# Side-chain changes in a minibinder against RusA

The target is crossover junction endodeoxyribonuclease RusA, an enzyme that cuts the four-way DNA structures known as Holliday junctions. The site considered here consists mainly of beta strands, bordered by helix and loop residues, and it mixes hydrophobic and charged side chains.

Target sequence: MNEYQFVLPYPPSLNTYWRRRGSQYYISDKGQKYRKDVQQIIRQLKLDIFTKSRLRIKVIADVPDSRRRDLDNILKGLLDSLIHAGFAEDDEQFDDIRVIRGVKVPGGRLGIKITELESV

Starting minibinder, 78 residues: QKKFRKQFKKWMKFFEGKEGAEQYKKLEKRYNKQLKKILKMSREELIEEIEKYKNATNMFNILLYDSMKLALEEKDKQ

Backbone model:
């Protein structure tokens, strides 16, 4: 059972991750930057392993400021970016997700531990 | 310093388990010792140490990496 621990930047808010242009949704500039930032980190750590395992993820969300923030708003951007970076195949693989609020940290960040669970 | 130490405890408890263990106390002592060194480092020293830790995959080294980045940011605010 493999475990991976790393830090990622705090994702943009859900309201700024996607944009609408006419009848189509597309990823915003902030969303694209976040994807690229995560991809770079994952590749530097050699974690672009394209795992097919069932996954557990634990997240401590250290917020960038004192504004009111919903913890679940970070999950879609986080999981999307991990798939895009090549860590895993599909965010459906995450069977156990835990997120807790951390402390205020300039710029914000996510403390992350992912565990590959045994296949059934 | 207090902020970093409280954060270390929270991270260790959350990621490694719900119960404190003798191992966590030993890791906390090591972290506090390293944190004191980090806070005394120059900007140039911090940049060099950050490069050594940017690929860290274990919890202890991730926390050191974060502490070094925060310390560097505080120096750059002068």
């Amino acid at each position: 059972m493999n475990e991976y621990q790393f830090v990622l930047p705090y994702p943009p808010s859900l309201n700024t991750y996607w944009r609408r242009r006419g009848s189509q949704y597309y990823i915003s500039d902030k969303g694209q930057k976040y994807r690229k930032d995560v991809q770079q980190i994952i590749r530097q750590l050699k974690l672009d392993i394209f795992t097919k395992s069932r996954l557990r993820i634990k997240v401590i969300a250290d917020v960038p400021d004192s504004r009111r923030r919903d913890l679940d708003n970070i999950l879609k951007g986080l999981l999307d970016s991990l798939i895009h970076a090549g860590f895993a195949e599909d965010d459906e693989q995450f069977d156990d997700i835990r997120v807790i609020r951390g402390v205020k940290v300039p710029g914000g960040r996510l403390g992350i531990k992912i565990t590959e669970l045994e296949s059934v | 310093q207090k902020k970093f130490r409280k954060q270390f405890k929270k991270w260790m408890k959350f990621f490694e388990g719900k119960e404190g263990a003798e191992q966590y106390k030993k890791l906390e002592k090591r972290y506090n010792k390293q944190l004191k060194k980090i806070l005394k480092m120059s900007r140039e020293e911090l940049i060099e140490e950050i490069e050594k830790y940017k690929n860290a995959t274990n919890m202890f080294n991730i926390l050191l990496y974060d502490s070094m980045k925060l310390a560097l940011e505080e120096k750059d605010k002068q």

All structures and outcomes here are computed rather than measured, so real binding may differ. Each candidate makes one change to the template, which is the best design up to that point.

## 1. F14D

Binder Phe14, in helix 1, becomes aspartate. Its contacts are unknown because the starting design cannot be placed reliably on the target. Is the F14D candidate predicted to bind worse than the template?

Result: Yes, worse. Its placement is also uncertain, so no contact explains the loss, and the starting design remains the template.

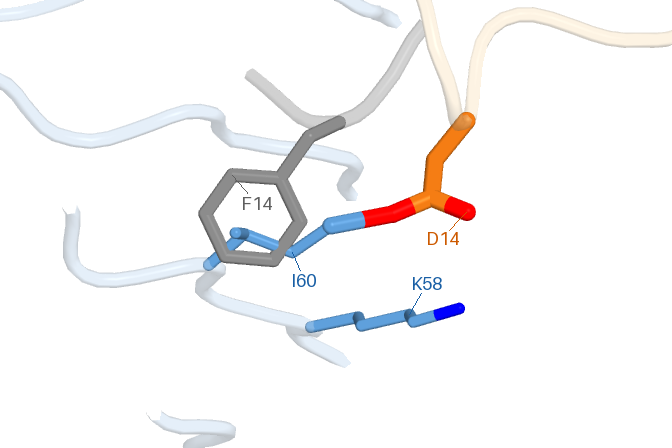
F14D near target Lys58 and Ile60, with the old binder laid onto the new pose, the old side chain in gray, the new one in orange and target residues in blue. Only one of the repeated predictions is pictured each time, with dashes for its possible hydrogen bonds; the text follows the consensus of the predictions, so the two can differ.

## 2. F15W

Neighbouring binder Phe15, whose partners are equally unclear, becomes the larger aromatic tryptophan. Relative to the template, is F15W expected to be a tighter or a looser binder?

Result: Looser. The bigger ring brings no dependable binding mode, and the change is dropped.

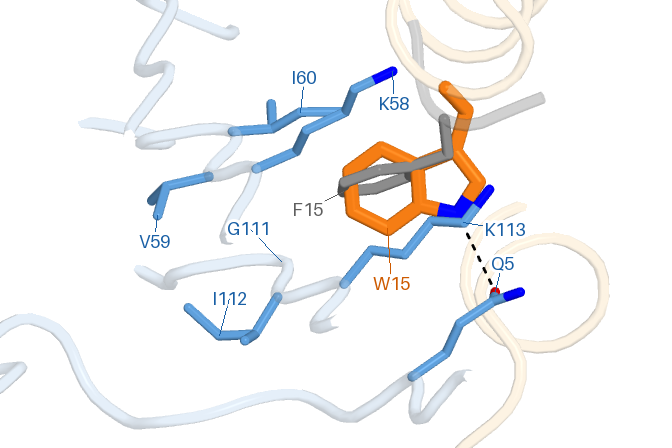
F15W with target residues including Gln5, Ile60 and Lys113.

## 3. F15E

Binder Phe15, with no established contacts, trades its ring for the negative charge of glutamate. How does F15E stack up against the template on predicted binding?

Result: Behind it. The complex is too uncertain to show why, and phenylalanine stays.

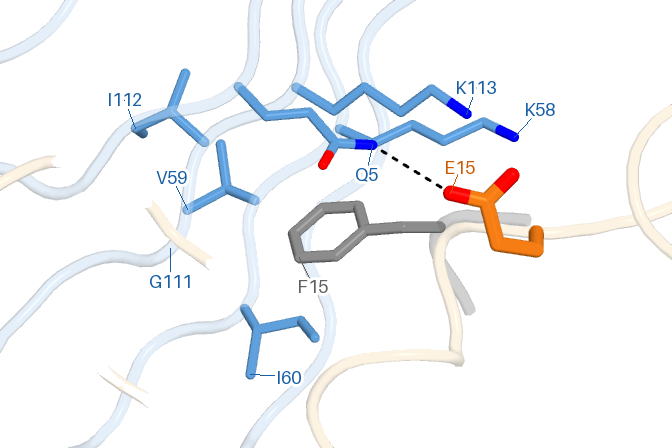
F15E with target residues including Lys58, Ile60 and Lys113.

## 4. F14Q

Binder Phe14, still without known partners, becomes glutamine, which is polar but uncharged. In which direction is F14Q predicted to shift affinity?

Result: Downward; affinity likely drops, and the template stands. The pose remains unresolved, but the outcome suggests that negative charge is not the only way to harm this position.

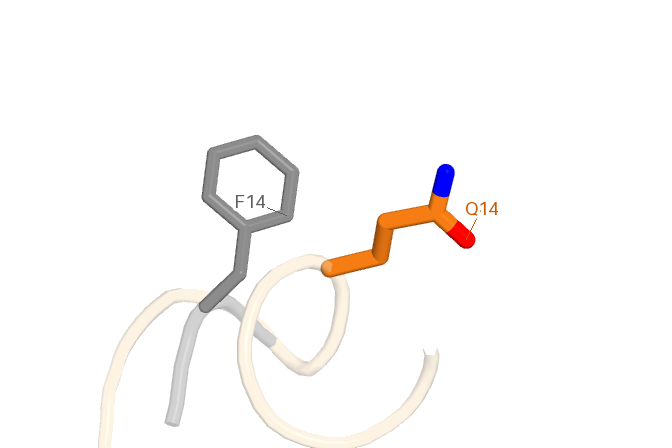
F14Q, with the old binder laid onto the new pose and no target residue near enough to draw.

## 5. F14S

Small, polar serine replaces binder Phe14, whose place on the target is undetermined. Is F14S expected to bind worse than the template?

Result: Yes, worse. There is again no trustworthy interface to interpret, and serine is not kept.

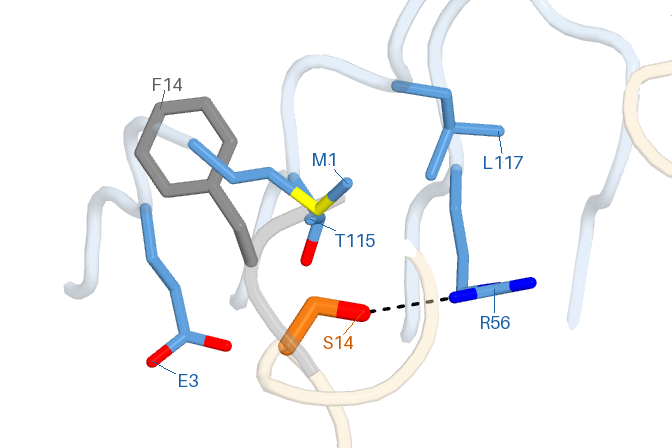
F14S, with the old binder laid onto the new pose, near target residues including Glu3, Arg56 and Leu117.

## 6. F14E

Binder Phe14, its contacts still undefined, becomes glutamate. Is F14E modelled as a tighter or a looser binder than the template?

Result: Looser, with no reliable pose, so the template is unchanged. Aspartate, glutamine, serine and glutamate all fall short here, which suggests a preference for a large nonpolar side chain.

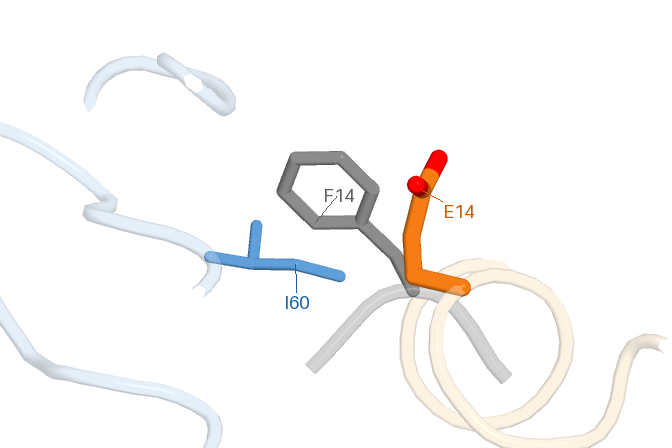
F14E beside target Ile60, with the old binder laid onto the new pose.

## 7. K10R

Binder Lys10, in helix 1 and without assignable contacts, becomes arginine and keeps its positive charge. How does K10R compare with the template on predicted binding?

Result: Far ahead of it. The binder now takes a well-defined position, with its Arg10 forming a salt bridge to target Asp62. Arginine reaches farther than lysine, and its flat guanidinium group offers more ways to hydrogen bond, which may help anchor the helix. K10R is carried forward as the new template.

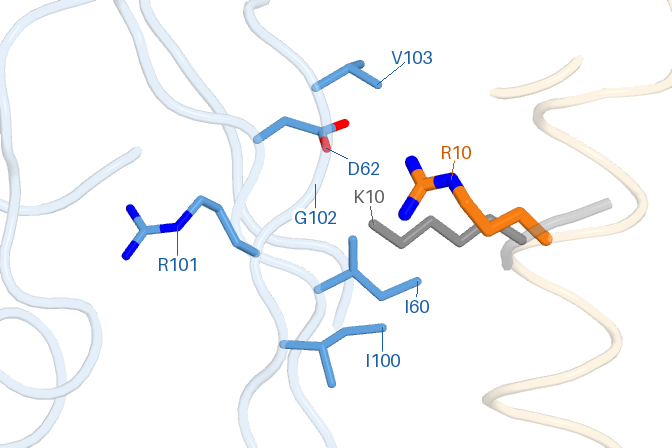
K10R with target residues including Asp62, Arg101 and Val103.

## 8. D66L

Binder Asp66, in helix 4, forms a salt bridge with target Arg109 and is changed to leucine. Which way is D66L expected to move affinity?

Result: Sharply downward in the prediction, so aspartate stays. Leucine rests against target Val7 and Arg109 but cannot pair with the charge. Binder Thr57 also loses its backbone hydrogen bond with target Val7 and its contact with target Ile41. New contacts, including a hydrogen bond from binder Gln7 to target Arg109, apparently do not compensate.

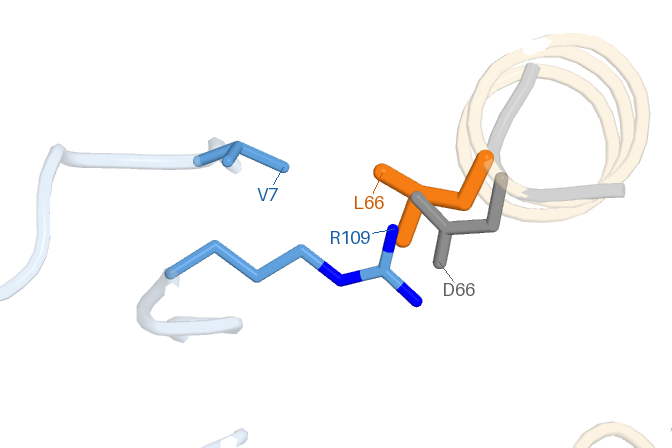
D66L beside target Val7 and Arg109, with the old binder laid onto the new pose.

## 9. F14L

In the current template, binder Phe14 lies across target Lys58, Val59, Ile60, Arg98 and Ile100. It becomes leucine, which is hydrophobic but smaller. Is F14L predicted to bind worse than the template?

Result: Yes, far worse, and it is set aside. Leucine keeps target Lys58, Val59 and Ile60 and gains packing and a backbone hydrogen bond with target Lys113, but it no longer reaches target Arg98 or Ile100. Binder Trp11 and Phe15 also lose touch with target Ile60. Hydrophobicity alone seems insufficient; the broad ring probably spans the strands and helps seat its neighbours.

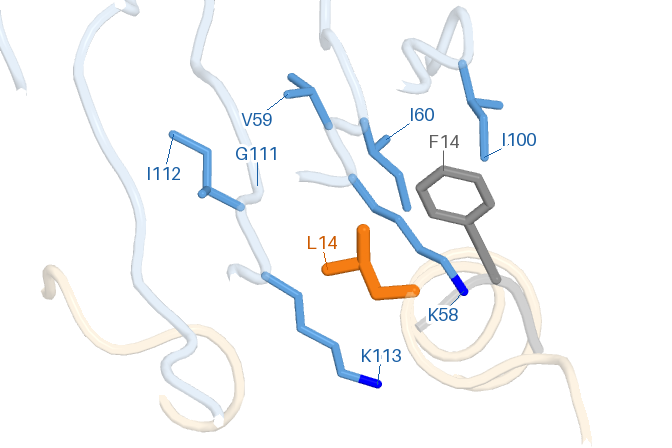
F14L with target residues including Lys58, Ile60, Ile100 and Lys113.

## 10. N58L

Binder Asn58, a loop residue that only grazes target Val7, becomes leucine. Relative to the template, is N58L computed to bind more tightly or more loosely?

Result: More loosely, so asparagine is retained. Leucine brushes target Val7 and Leu45 without packing firmly against either. These marginal contacts do not explain the loss.

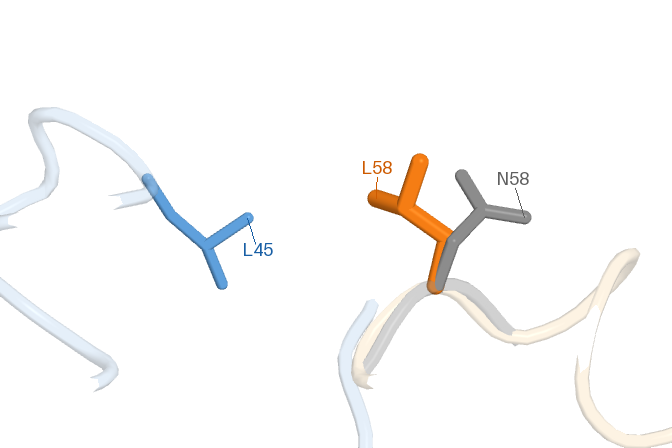
N58L near target Leu45.

## 11. R10Y

Binder Arg10, the salt-bridge partner of target Asp62, becomes tyrosine. Where does R10Y stand against the template on predicted binding?

Result: Far behind it. The binder no longer has a reliable placement, and arginine stays. Since both tyrosine and lysine fare much worse, neither bulk nor positive charge alone seems to replace the guanidinium group.

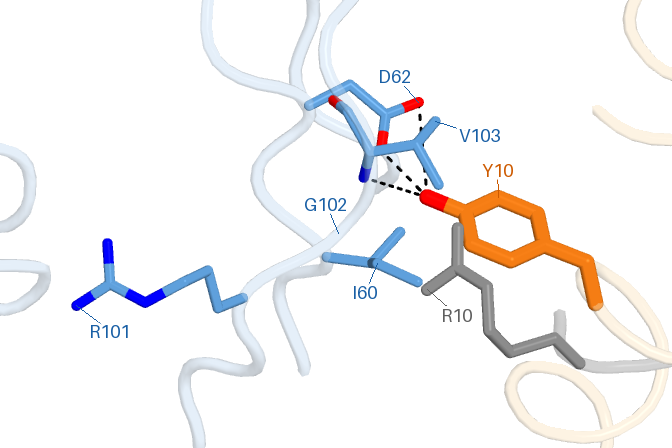
R10Y with target residues including Asp62, Arg101 and Val103.

## 12. W11V

Binder Trp11, in helix 1, presses against target Ile60 and Gly111 and is replaced by valine. In which direction is W11V predicted to shift affinity?

Result: Steeply downward; affinity likely drops, and the change is rejected. The pose becomes uncertain. Glycine has no side chain, so target Gly111 probably leaves a space that tryptophan covers and short, branched valine cannot.

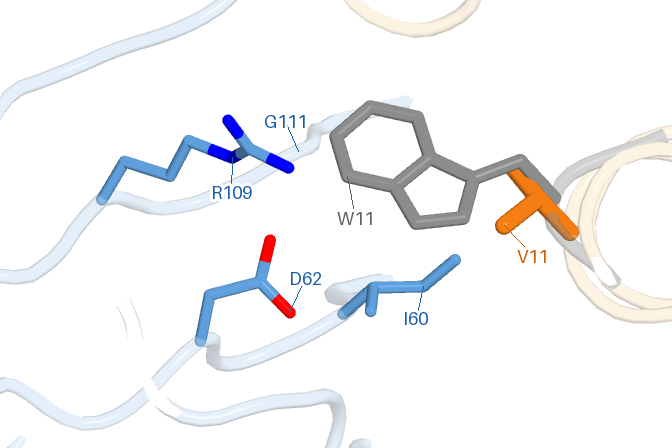
W11V with target Ile60, Asp62, Arg109 and Gly111.

## 13. F15E

Glutamate is now tried in the template that carries K10R. Here binder Phe15 contacts target Lys58, Ile60, Gly111, Ile112 and Lys113, and makes a backbone hydrogen bond to that last residue. Is F15E expected to bind worse than the template?

Result: Yes, far worse, and phenylalanine remains. No dependable pose survives. Although the target's lysines might seem to invite an acid, this spot probably rewards nonpolar packing more than charge pairing.

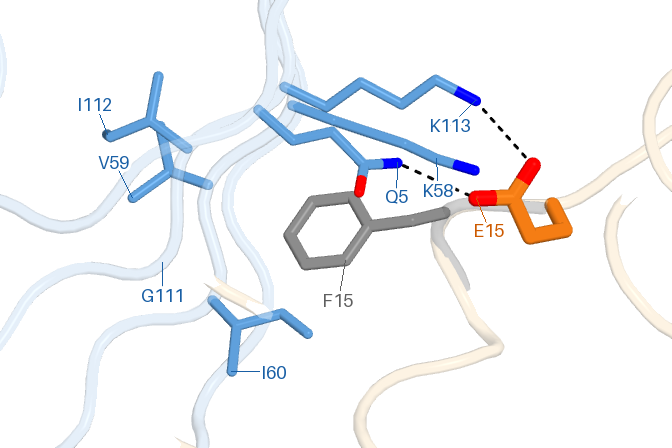
F15E with target residues including Lys58, Ile60, Gly111 and Lys113.

## 14. W11F

Binder Trp11, which covers target Ile60 and Gly111, becomes phenylalanine and so stays aromatic. Is W11F predicted to be a tighter or a looser binder than the template?

Result: Much looser, with no clear position on the target, so tryptophan is kept. Together with W11V, this suggests that the position needs the size or shape of the whole indole ring.

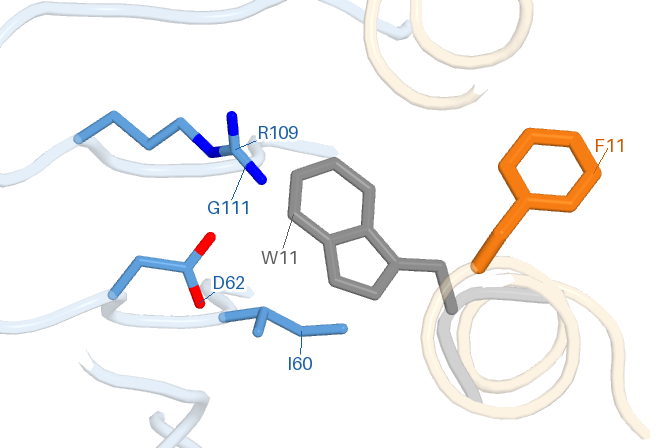
W11F with target Ile60, Asp62, Arg109 and Gly111.

## 15. D66Q

Binder Asp66, paired with target Arg109, becomes neutral glutamine, which can still form hydrogen bonds. How does D66Q measure up to the template on modelled binding?

Result: Far behind it, so the template stands. Glutamine touches target Val7 and Arg109 and hydrogen bonds to the latter. As with D66L, however, binder Thr57 loses its hold on target Val7 and Ile41, and binder Met59 leaves target Gly111. The shared pattern suggests that the salt bridge helps align helix 4 and the loop before it.

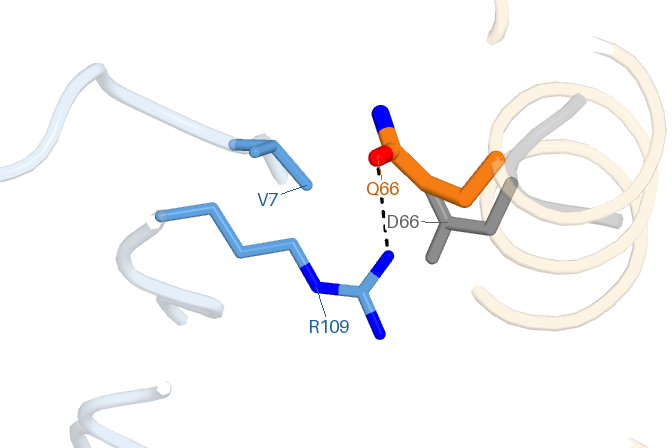
D66Q beside target Val7 and Arg109, with the old binder laid onto the new pose.

## 16. A56S

Binder Ala56, in a loop and in faint contact with target Val7, gains a hydroxyl group by becoming serine. Which way is A56S expected to move affinity?

Result: Upward; affinity likely rises, and A56S joins K10R in the template. Serine also just skims target Val7, so its contacts do not explain the gain. The hydroxyl might steady the loop, but that is conjecture.

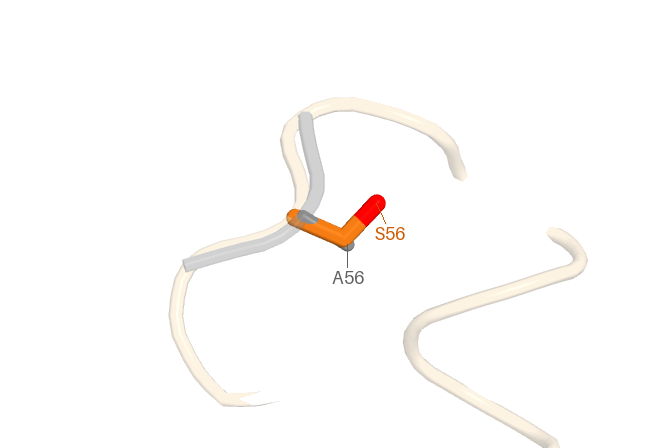
A56S, with no target residue near enough to draw.

## 17. F15W

Binder Phe15 sits among target Lys58, Ile60, Gly111, Ile112 and Lys113. It becomes tryptophan, this time in the K10R+A56S template. Is F15W predicted to bind worse than that template?

Result: Yes, far worse, and it is not adopted. Tryptophan keeps the backbone hydrogen bond to target Lys113 but gives up the old packing for contact with target Gln5. Binder Phe14 loses target Ile100, binder Glu16 loses its hydrogen bond to target Gln5, and binder Arg10 comes near the like charge of target Arg109. The larger ring probably fits poorly and shifts the helix.

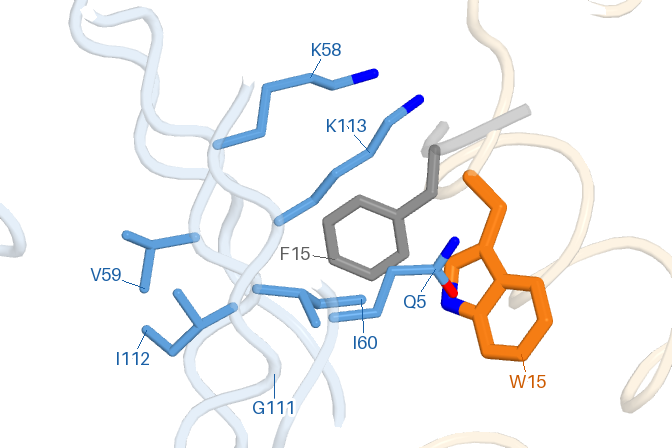
F15W with target residues including Gln5, Lys58, Ile60 and Lys113.

## The best design

The best design is K10R+A56S, which has a confidently modelled interface and is predicted to bind far better than the start.

Final sequence: QKKFRKQFKRWMKFFEGKEGAEQYKKLEKRYNKQLKKILKMSREELIEEIEKYKNSTNMFNILLYDSMKLALEEKDKQ

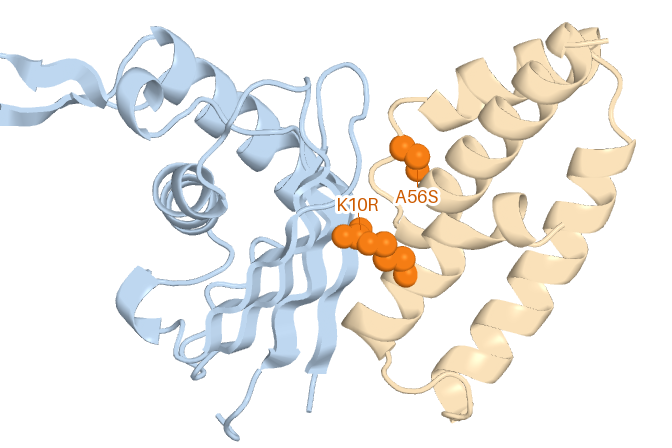
The whole final complex, with the target in pale blue, the binder in pale orange and the side chains changed by K10R+A56S as orange spheres.

## What does this target want from a binder?

The predictions favor an aromatic face on binder helix 1, gathered around target Ile60. Binder Trp11 extends to target Gly111, binder Phe14 reaches from target Lys58 to Ile100, and binder Phe15 fills the area by target Lys58 and Lys113. Ring size appears to matter, since every replacement tried at these positions lowers predicted binding, including swaps of one aromatic for another.

Around this core, the predictions favor arginine at binder position 10 and aspartate at binder position 66, the latter paired with target Arg109. Binder Arg10 pairs with target Asp62 when first introduced but hydrogen bonds to the backbone of target Arg101 in the final model, so its exact partner is less certain than the preference for arginine.

In the binder's loop, serine is preferred over alanine at position 56 and asparagine over leucine at position 58, although neither makes much contact. Between them, binder Thr57 bonds backbone to backbone with target Val7. Binder Glu16 pairs with target Lys113, and binder Gln7, Met59 and Ile62 add packing, though none of these residues, nor Thr57, is tested by a change.

The predictions argue against polar side chains at binder positions 14 and 15, against resizing the aromatic residues, and against removing the charge opposite target Arg109.